# Shaping an antibody against RNA polymerase subunit sigma-70

A proline flanked by glutamates marks this site on RNA polymerase subunit sigma-70 from an unclassified Sporosarcina. It lies in a loop leading into an acidic tail, and several helices complete the surface. The binder is an antibody Fv. Every structure and outcome here is a computer prediction of binding, with nothing measured at the bench.

The target, possibly a single domain of the protein: MKKRGKIKKGLVSQLKENGTTAQHHMDMVDNYLTMWDMAQALEVDFHNNGVKVMTSTGSKINPSIPEYTKTNNQMLRLLSEMGLKPVRQEPEVDPDEDY

The starting heavy and light chains: VH: EVQLLESGGGLVQPGGSLRLTCATSGFTFSKYDMSWVRQAPGKGLEWVSSYSAKGNKIYYADSVKGRFTISRDNSKSTLSLHMNSLRAEDSALYFCAKGAKDLPYYGLFLSWGQGTLVTVSS VL: DIQMTQSPSTLSASVGDRVTITCRASQSIVLKLAWYQQKPGKAPKLLIYTADFLRSGVPSRFSGSGSGTEFTLTISSLQPDDFATYYCQHFLYYPATFGQGTKVEIK

Structure prediction before any mutation:
Amino acid sequence: MKKRGKIKKGLVSQLKENGTTAQHHMDMVDNYLTMWDMAQALEVDFHNNGVKVMTSTGSKINPSIPEYTKTNNQMLRLLSEMGLKPVRQEPEVDPDEDY
Amino acid sequence: EVQLLESGGGLVQPGGSLRLTCATSGFTFSKYDMSWVRQAPGKGLEWVSSYSAKGNKIYYADSVKGRFTISRDNSKSTLSLHMNSLRAEDSALYFCAKGAKDLPYYGLFLSWGQGTLVTVSS
Amino acid sequence: DIQMTQSPSTLSASVGDRVTITCRASQSIVLKLAWYQQKPGKAPKLLIYTADFLRSGVPSRFSGSGSGTEFTLTISSLQPDDFATYYCQHFLYYPATFGQGTKVEIK
């Protein structure tokens, strides 16, 4: 949950640097974060439940994978529309641990 | 500083067994995915197995499934690979790799040991 | 499973050359692509993750691009330290497969 806050802070900071802090840009940040929540849940699902799932008619690709791809593409479109870059962290740093 | 040190490699006959061990330090071992990746002499990298920290999920390449068993000991900060029914095509340098502890970086190999050599020959 | 295909397999270049290596995934991996450098007798080293993000400490002459199924690694001005083998790798899910590698050799 602290990851979400760091992402929001990073996106809002970029908006301030660009001088684009109108309400519609702030609404777009909220939309991005909603999609980020969805992408997280989808990735948790296929990470935990695997690439293939069993159905009554056999094994098929986990539907969370194509939905994850779609959600990420929409998130990238939102960033492009805001003129922003993704907020990323070094993989070795845990944003949820205090120092 | 992150350190990974593999051991347990050696020469073994086909059908034999080996146990590889990776001793780790410099990070909270229990929080990170851990993996084995191998490289046959003069060849490319091949993922072998991973043990996730979150959810305790275990994954194997099809080429080793049923023959290899990955395990981790969080109290000793060690990763192991128990290899049975070894074949000539298992001959490789076996690397221990530290993975990610959370989304979205599962599957990345952040830090690598220097490897331990396994040679399977008659 | 996702197959990763690199080209070329071997590339001869001189110091100062611009080098481009390509990597193709058999299905979309979105931005879940990493690039590794490996020198003879050494472990691989992560250079780039999420397609275009340089790991801390990697020289700025390295860059990555692409999304979906097509990705590139570029070295803008090849240095003596850059003669190595480079691997792409997807990390969308396990199995996390590698390309076959691209050996960059001195001309």
């Amino acid at each position: 949950m602290k990851k979400r806050g760091k992402i929001k802070k990073g996106l809002v900071s970029q908006l301030k640097e660009n001088g684009t802090t109108a309400q519609h840009h702030m609404d777009m940040v909220d939309n991005y974060l909603t999609m980020w929540d969805m992408a997280q849940a989808l990735e948790v699902d296929f990470h935990n439940n695997g690439v293939k799932v069993m159905t009554s008619t056999g094994s098929k690709i986990n539907p969370s994978i194509p939905e994850y791809t779609k959600t990420n593409n929409q998130m990238l479109r939102l960033l492009s529309e805001m003129g922003l870059k993704p907020v990323r962290q070094e993989p070795e740093v845990d944003p949820d641990e205090d120092y | 500083e992150v350190q990974l040190l593999e051991s347990g490699g050696g020469l073994v006959q086909p059908g034999g067994s080996l146990r590889l061990t990776c001793a780790t330090s410099g990070f909270t071992f229990s929080k990170y995915d851990m993996s084995w990746v191998r490289q046959a002499p003069g060849k490319g990298l091949e993922w072998v197995s991973s043990y996730s920290a979150k959810g305790n999920k275990i994954y194997y390449a099809d080429s080793v499934k049923g023959r290899f068993t990955i395990s981790r000991d969080n109290s000793k900060s060690t990763l192991s690979l128990h290899m049975n029914s070894l074949r000539a095509e298992d001959s490789a340098l076996y690397f221990c790799a530290k993975g990610a502890k959370d989304l979205p970086y599962y599957g990345l190999f952040l830090s690598w040991g220097q490897g331990t050599l396994v040679t399977v020959s008659s | 499973d996702i197959q990763m295909t690199q080209s070329p397999s071997t590339l001869s270049a001189s110091v100062g050359d611009r080098v481009t290596i390509t990597c193709r995934a058999s299905q979309s991996i979105v931005l879940k692509l990493a690039w590794y450098q490996q020198k003879p007798g050494k472990a691989p080293k992560l250079l780039i993750y999420t397609a275009d993000f340089l790991r801390s400490g990697v020289p700025s002459r390295f860059s990555g691009s692409g999304s979906g199924t097509e990705f590139t690694l570029t070295i803008s001005s090849l240095q003596p330290d850059d003669f190595a083998t480079y691997y792409c790798q997807h990390f969308l899910y396990y199995p996390a497969t590698f390309g076959q590698g691209t050996k960059v050799e001195i001309k």

Numbering runs sequentially along each chain, not by an antibody scheme. At the outset, heavy CDR-H3 and light CDR-L2 meet the loop around target Pro91, while light CDR-L1 and CDR-L3 rest on the helices. Each step compares a substitution with the baseline, the best design so far.

## Step 1: heavy tyrosine 105 to isoleucine

Heavy Tyr105, in CDR-H3, lies against target Pro91 and hydrogen-bonds to the backbone of target Gln89. With isoleucine the design ranks far worse, and the baseline stands. No reliable complex emerges, so any explanation is tentative, but a side chain that branches right beside the backbone may suit this loop poorly.

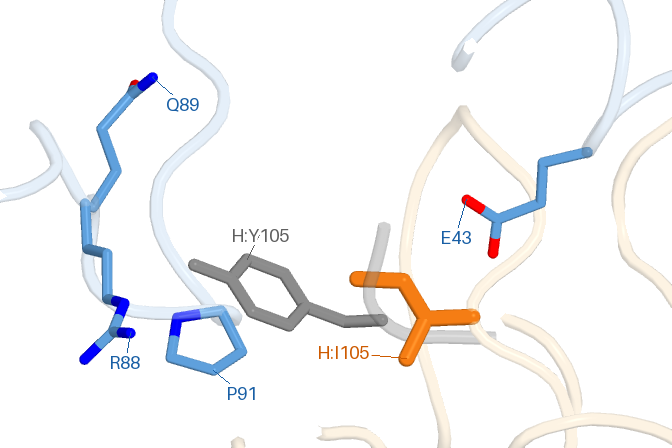
Heavy tyrosine 105 (old, gray) to isoleucine (new, orange), with the variant overlaid on the earlier pose near target Glu43, Arg88, Gln89 and Pro91 (blue). Only one of the repeated predictions is pictured each time, with dashes for its possible hydrogen bonds; a bond that most other predictions lack is treated as absent in the text.

## Step 2: heavy leucine 108 to tyrosine

Heavy Leu108, also in CDR-H3, rests on target Pro91. The substitution ranks worse and is dropped. Tyrosine only grazes the proline, and the pose shifts: contacts form with target His47, while heavy Leu103 leaves target Glu43 and light Tyr93 leaves target Phe46. The ring may be too bulky here.

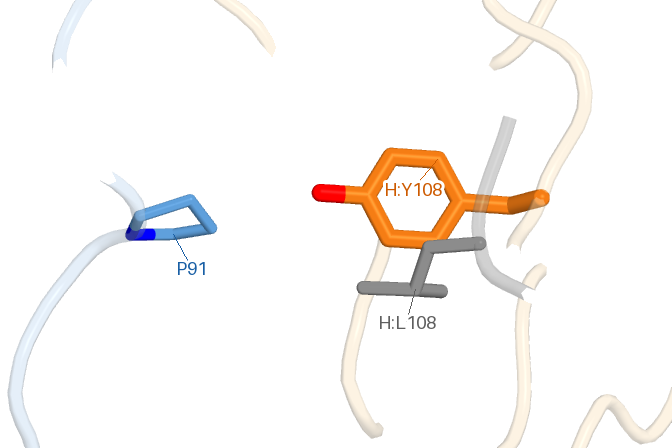
Heavy leucine 108 to tyrosine, beside target Pro91.

## Step 3: light leucine 92 to tryptophan

In CDR-L3, light Leu92 sits against target Phe46 and Tyr68. Tryptophan ranks worse, so leucine stays. The larger side chain keeps those partners and reaches target Ile65, but neighbouring light Tyr93 loses target Phe46. Extra bulk probably crowds a patch that these binder residues share.

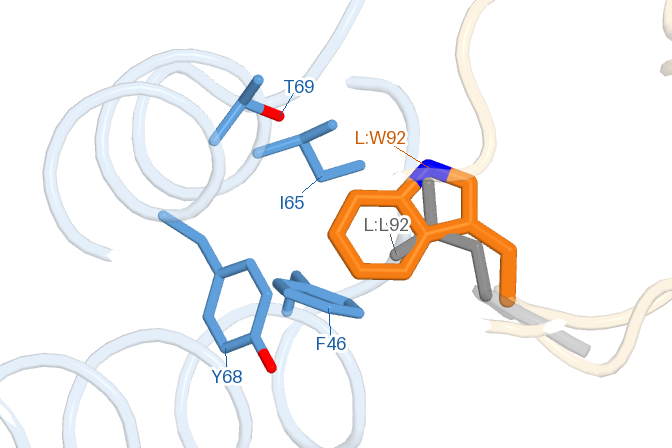
Light leucine 92 to tryptophan, among target Phe46, Ile65, Tyr68 and Thr69.

## Step 4: light aspartate 52 to arginine

Light Asp52, in CDR-L2, forms a salt bridge with target Arg88. Reversing the charge leaves the ranking about level, and the baseline is unchanged. The bridge disappears, and the new arginine merely brushes target Pro86. That ion pair apparently contributes little, as is common where water competes for the charges.

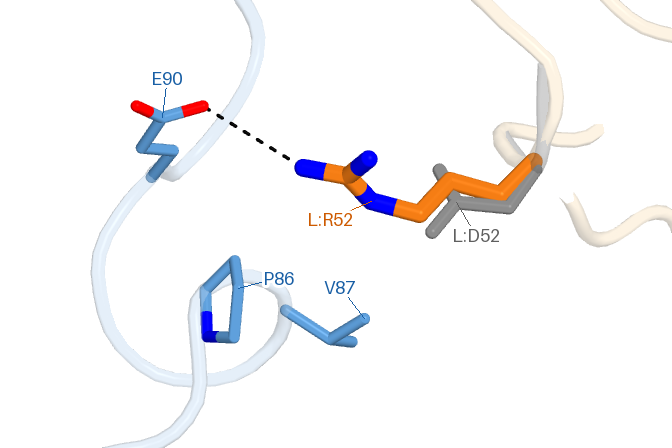
Light aspartate 52 to arginine, with the old binder overlaid on the new pose near target Pro86, Val87 and Glu90.

## Step 5: heavy leucine 108 to isoleucine

This substitution rearranges the branching of heavy Leu108, which contacts target Pro91. The design ranks about the same, and leucine is retained. Isoleucine has no consistent contact with the target, suggesting that nonpolar character and size matter more here than touching the proline.

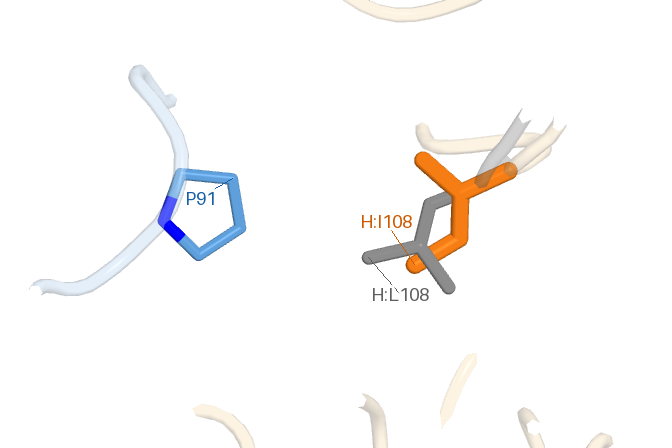
Heavy leucine 108 to isoleucine, near target Pro91.

## Step 6: heavy tyrosine 105 to valine

Valine replaces the ring of heavy Tyr105, which meets target Pro91 and bonds to the target Gln89 backbone. The result ranks far worse and is discarded. Again the complex cannot be modelled reliably. Valine shares isoleucine's beta branching, which may restrict the CDR-H3 backbone or limit reach toward the target.

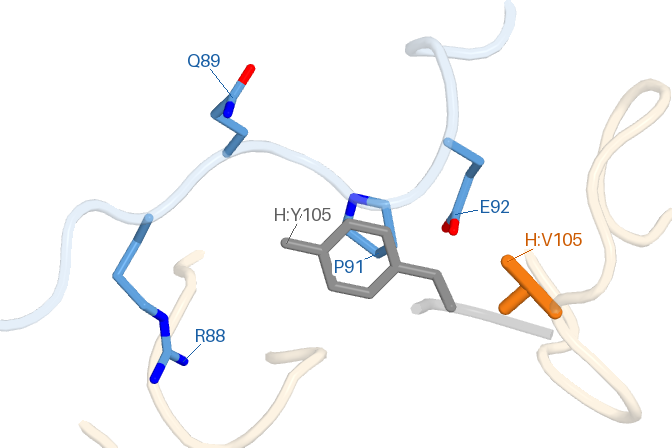
Heavy tyrosine 105 to valine, with target Arg88, Gln89, Pro91 and Glu92.

## Step 7: light tyrosine 93 to phenylalanine

Light Tyr93, in CDR-L3, nestles among target Phe46, Val51 and Ile65. Removing its hydroxyl makes little difference to the ranking, and tyrosine remains. Phenylalanine keeps the same partners, while light Thr50 gains a hydrogen bond to target Arg88. The ring seems sufficient for this hydrophobic patch.

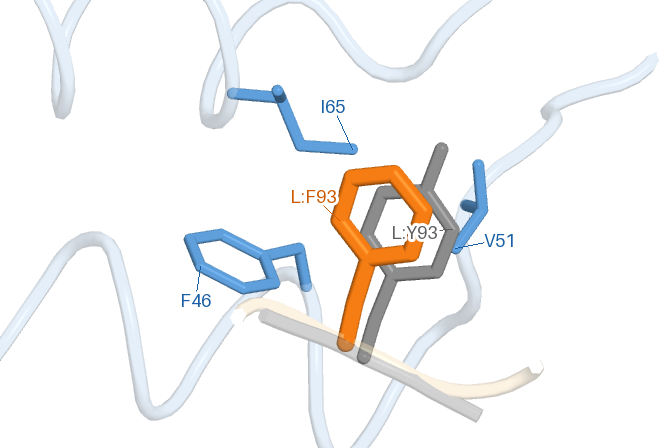
Light tyrosine 93 to phenylalanine, among target Phe46, Val51 and Ile65.

## Step 8: light arginine 55 to lysine

Light Arg55, in CDR-L2, pairs its charge with target Glu92. Lysine ranks about equally and is not adopted. Although still positive, it makes only glancing contact with the glutamate, so this salt bridge also appears dispensable.

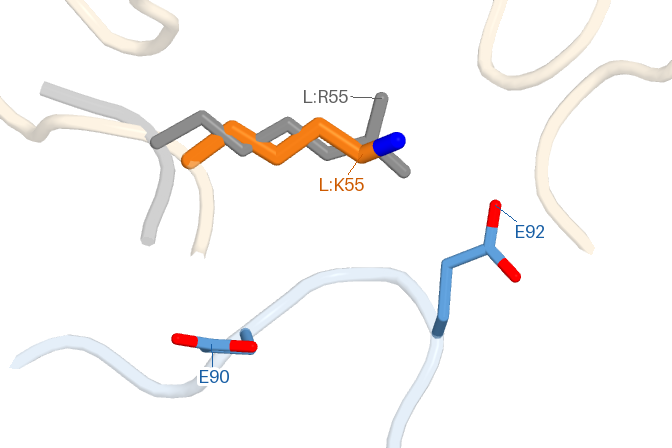
Light arginine 55 to lysine, near target Glu90 and Glu92.

## Step 9: heavy serine 111 to glutamine

Heavy Ser111, at the end of CDR-H3, just skims target Glu92. The ranking holds roughly steady with glutamine, and so does the baseline. The longer side chain finds no lasting target partner, probably because this position lies at the rim of the interface.

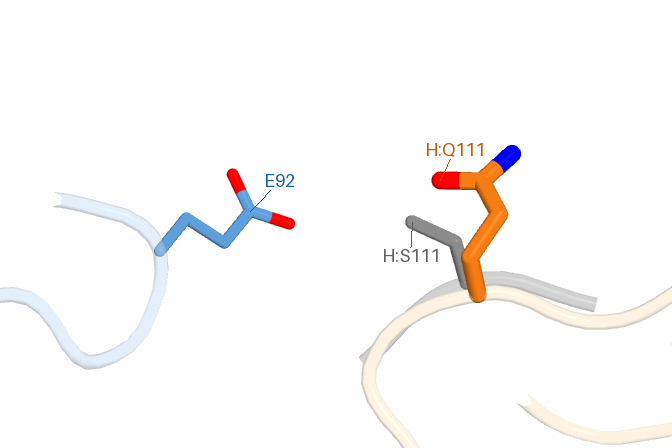
Heavy serine 111 to glutamine, near target Glu92.

## Step 10: light arginine 55 to tyrosine

Here an aromatic ring replaces light Arg55 and its salt bridge to target Glu92. The design ranks better and becomes the baseline. Light Tyr55 lies against target Pro91 and hydrogen-bonds to Glu92. Nearby, heavy Lys98 gains a salt bridge to that glutamate, light Tyr49 bonds to the target Gln89 backbone, and the light Leu54 backbone bonds to target Arg88. Aromatic rings pair well with proline, and tyrosine plausibly seats the loop better than either positive residue.

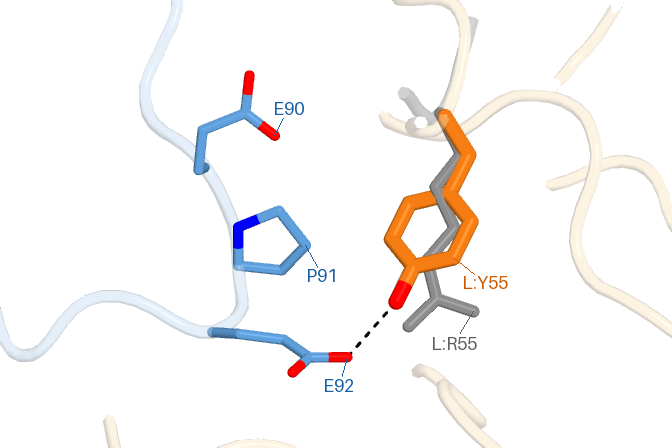
Light arginine 55 to tyrosine, with target Glu90, Pro91 and Glu92.

## Step 11: heavy leucine 110 to isoleucine

Heavy Leu110, in CDR-H3, presses against target Pro91 and Glu92. Its isomer ranks worse, leaving the light Tyr55 design as the baseline. Isoleucine keeps the same partners, and heavy Asp102 gains packing against target Lys3, so the contacts do not explain the decline.

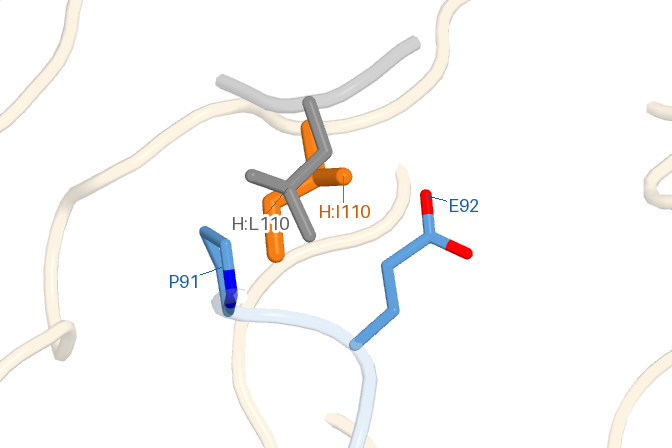
Heavy leucine 110 to isoleucine, beside target Pro91 and Glu92.

## Step 12: heavy leucine 108 to glutamine

In the current baseline, heavy Leu108 only grazes target Pro91. Glutamine ranks far worse and is set aside, with no dependable pose to inspect. Since isoleucine is tolerated and tyrosine is not, a medium-sized nonpolar residue may support the shape of CDR-H3 in a way a polar amide cannot.

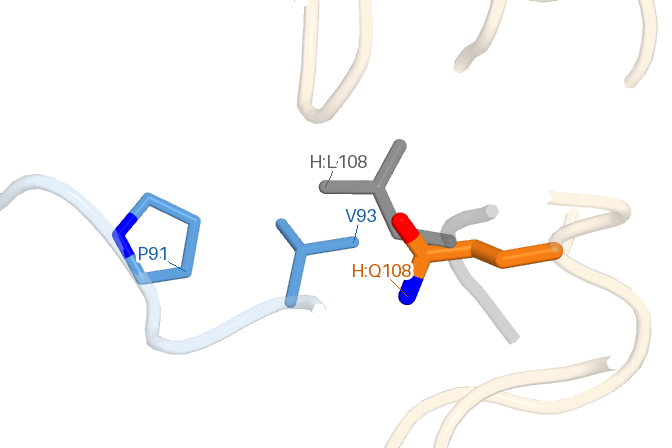
Heavy leucine 108 to glutamine, near target Pro91 and Val93.

## Step 13: light leucine 54 to arginine

Light Leu54, in CDR-L2, hydrogen-bonds to target Arg88 through its own backbone. Arginine ranks much the same and is not carried forward. The bond persists, which likely explains the indifference: a main-chain contact can survive a very different side chain.

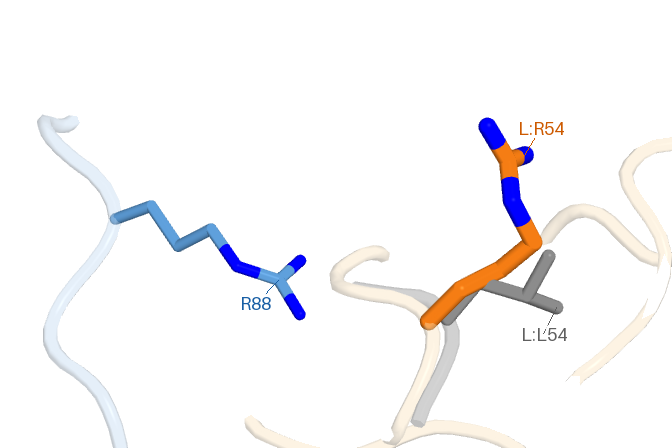
Light leucine 54 to arginine, beside target Arg88.

## Step 14: heavy tyrosine 32 to phenylalanine

Heavy Tyr32, in CDR-H1, makes faint contact with target Glu92. Phenylalanine ranks better and joins light Tyr55 in the baseline. The ring now settles against Glu92, heavy Lys101 gains a salt bridge to target Asp98, and heavy Leu103 reaches target His47, although light Tyr55 loses its packing on target Pro91. Removing the hydroxyl may let the ring approach the glutamate's nonpolar stem.

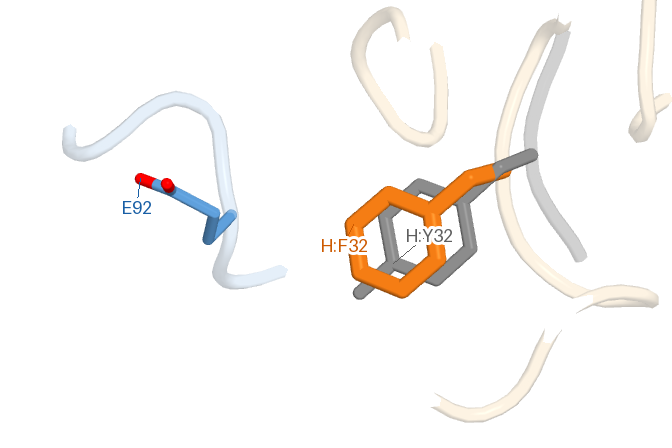
Heavy tyrosine 32 to phenylalanine, beside target Glu92.

## Step 15: heavy lysine 98 to proline

Heavy Lys98, at the base of CDR-H3, has only marginal contact with target Glu92 in this baseline. With proline the design ranks far worse, so lysine stays. No trustworthy complex is predicted. Proline removes a backbone hydrogen-bond donor and may distort the loop's anchor, though the lost charge could also matter.

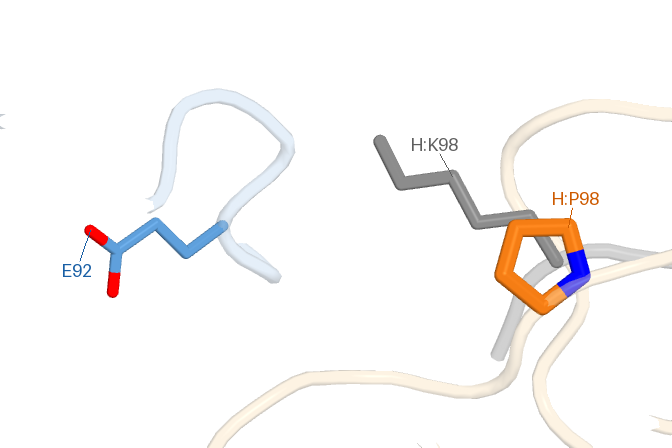
Heavy lysine 98 to proline, near target Glu92.

## Step 16: heavy tyrosine 105 to leucine

Heavy Tyr105 now lies against target Gln89 and Pro91, still bonding to the Gln89 backbone. Leucine ranks better and is kept. It preserves the packing without the hydrogen bond. Heavy Lys101 gains a backbone-to-backbone bond with target Pro91 and contact with target Val93, and light Tyr55 returns to the proline, while light Leu92 loses a backbone bond to target His47.

Leucine branches farther from the backbone than isoleucine or valine, which may explain the contrast. Those variants were made on an earlier baseline, however, so the comparison is imperfect.

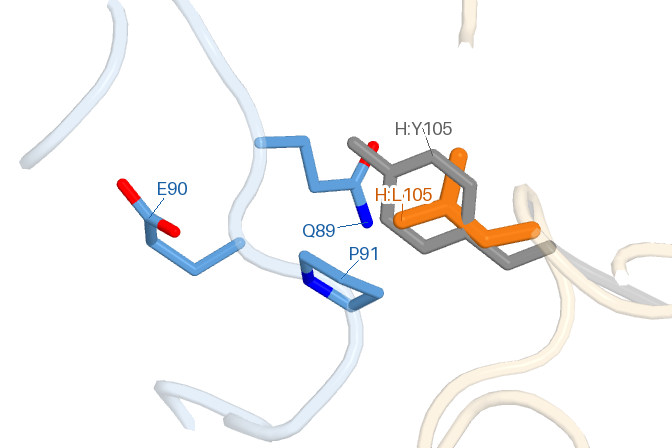
Heavy tyrosine 105 to leucine, with target Gln89, Glu90 and Pro91.

## The resulting design

The best design combines light arginine 55 to tyrosine, heavy tyrosine 32 to phenylalanine and heavy tyrosine 105 to leucine. It ranks far better than the start, and its interface is predicted with confidence.

Its sequences: VH: EVQLLESGGGLVQPGGSLRLTCATSGFTFSKFDMSWVRQAPGKGLEWVSSYSAKGNKIYYADSVKGRFTISRDNSKSTLSLHMNSLRAEDSALYFCAKGAKDLPLYGLFLSWGQGTLVTVSS VL: DIQMTQSPSTLSASVGDRVTITCRASQSIVLKLAWYQQKPGKAPKLLIYTADFLYSGVPSRFSGSGSGTEFTLTISSLQPDDFATYYCQHFLYYPATFGQGTKVEIK

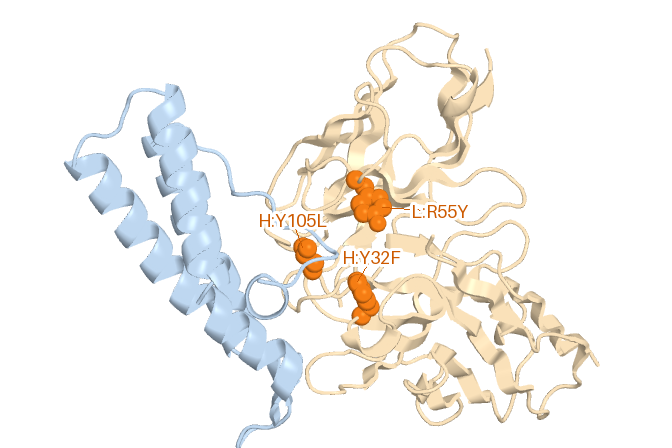
The whole final complex, with the target pale blue, the binder pale orange and side chains that differ from the start as orange spheres.

## What this target wants

The predictions favor close packing along the target loop from Gln89 to Glu92, centred on Pro91. That means leucine at heavy 105 and 110, phenylalanine at heavy 32, and tyrosine at light 55, where it combines packing with a hydrogen bond. Heavy 108 prefers leucine or isoleucine, even with little direct contact.

On the helical side, the models favor leucine over tryptophan at light 92, against target Tyr68, and accept either tyrosine or phenylalanine at light 93, against target Phe46, Val51 and Ile65. Heavy Lys31, Lys54 and Lys101 complement the acidic tail, though their contributions are untested. The starting salt bridges from light 52 and 55 appear expendable.

The predictions argue against beta-branched residues at heavy 105, isoleucine at heavy 110, tyrosine or glutamine at heavy 108, and proline at heavy 98. In CDR-H3 especially, hydrophobicity alone seems insufficient: the side chain also needs a shape that suits the loop.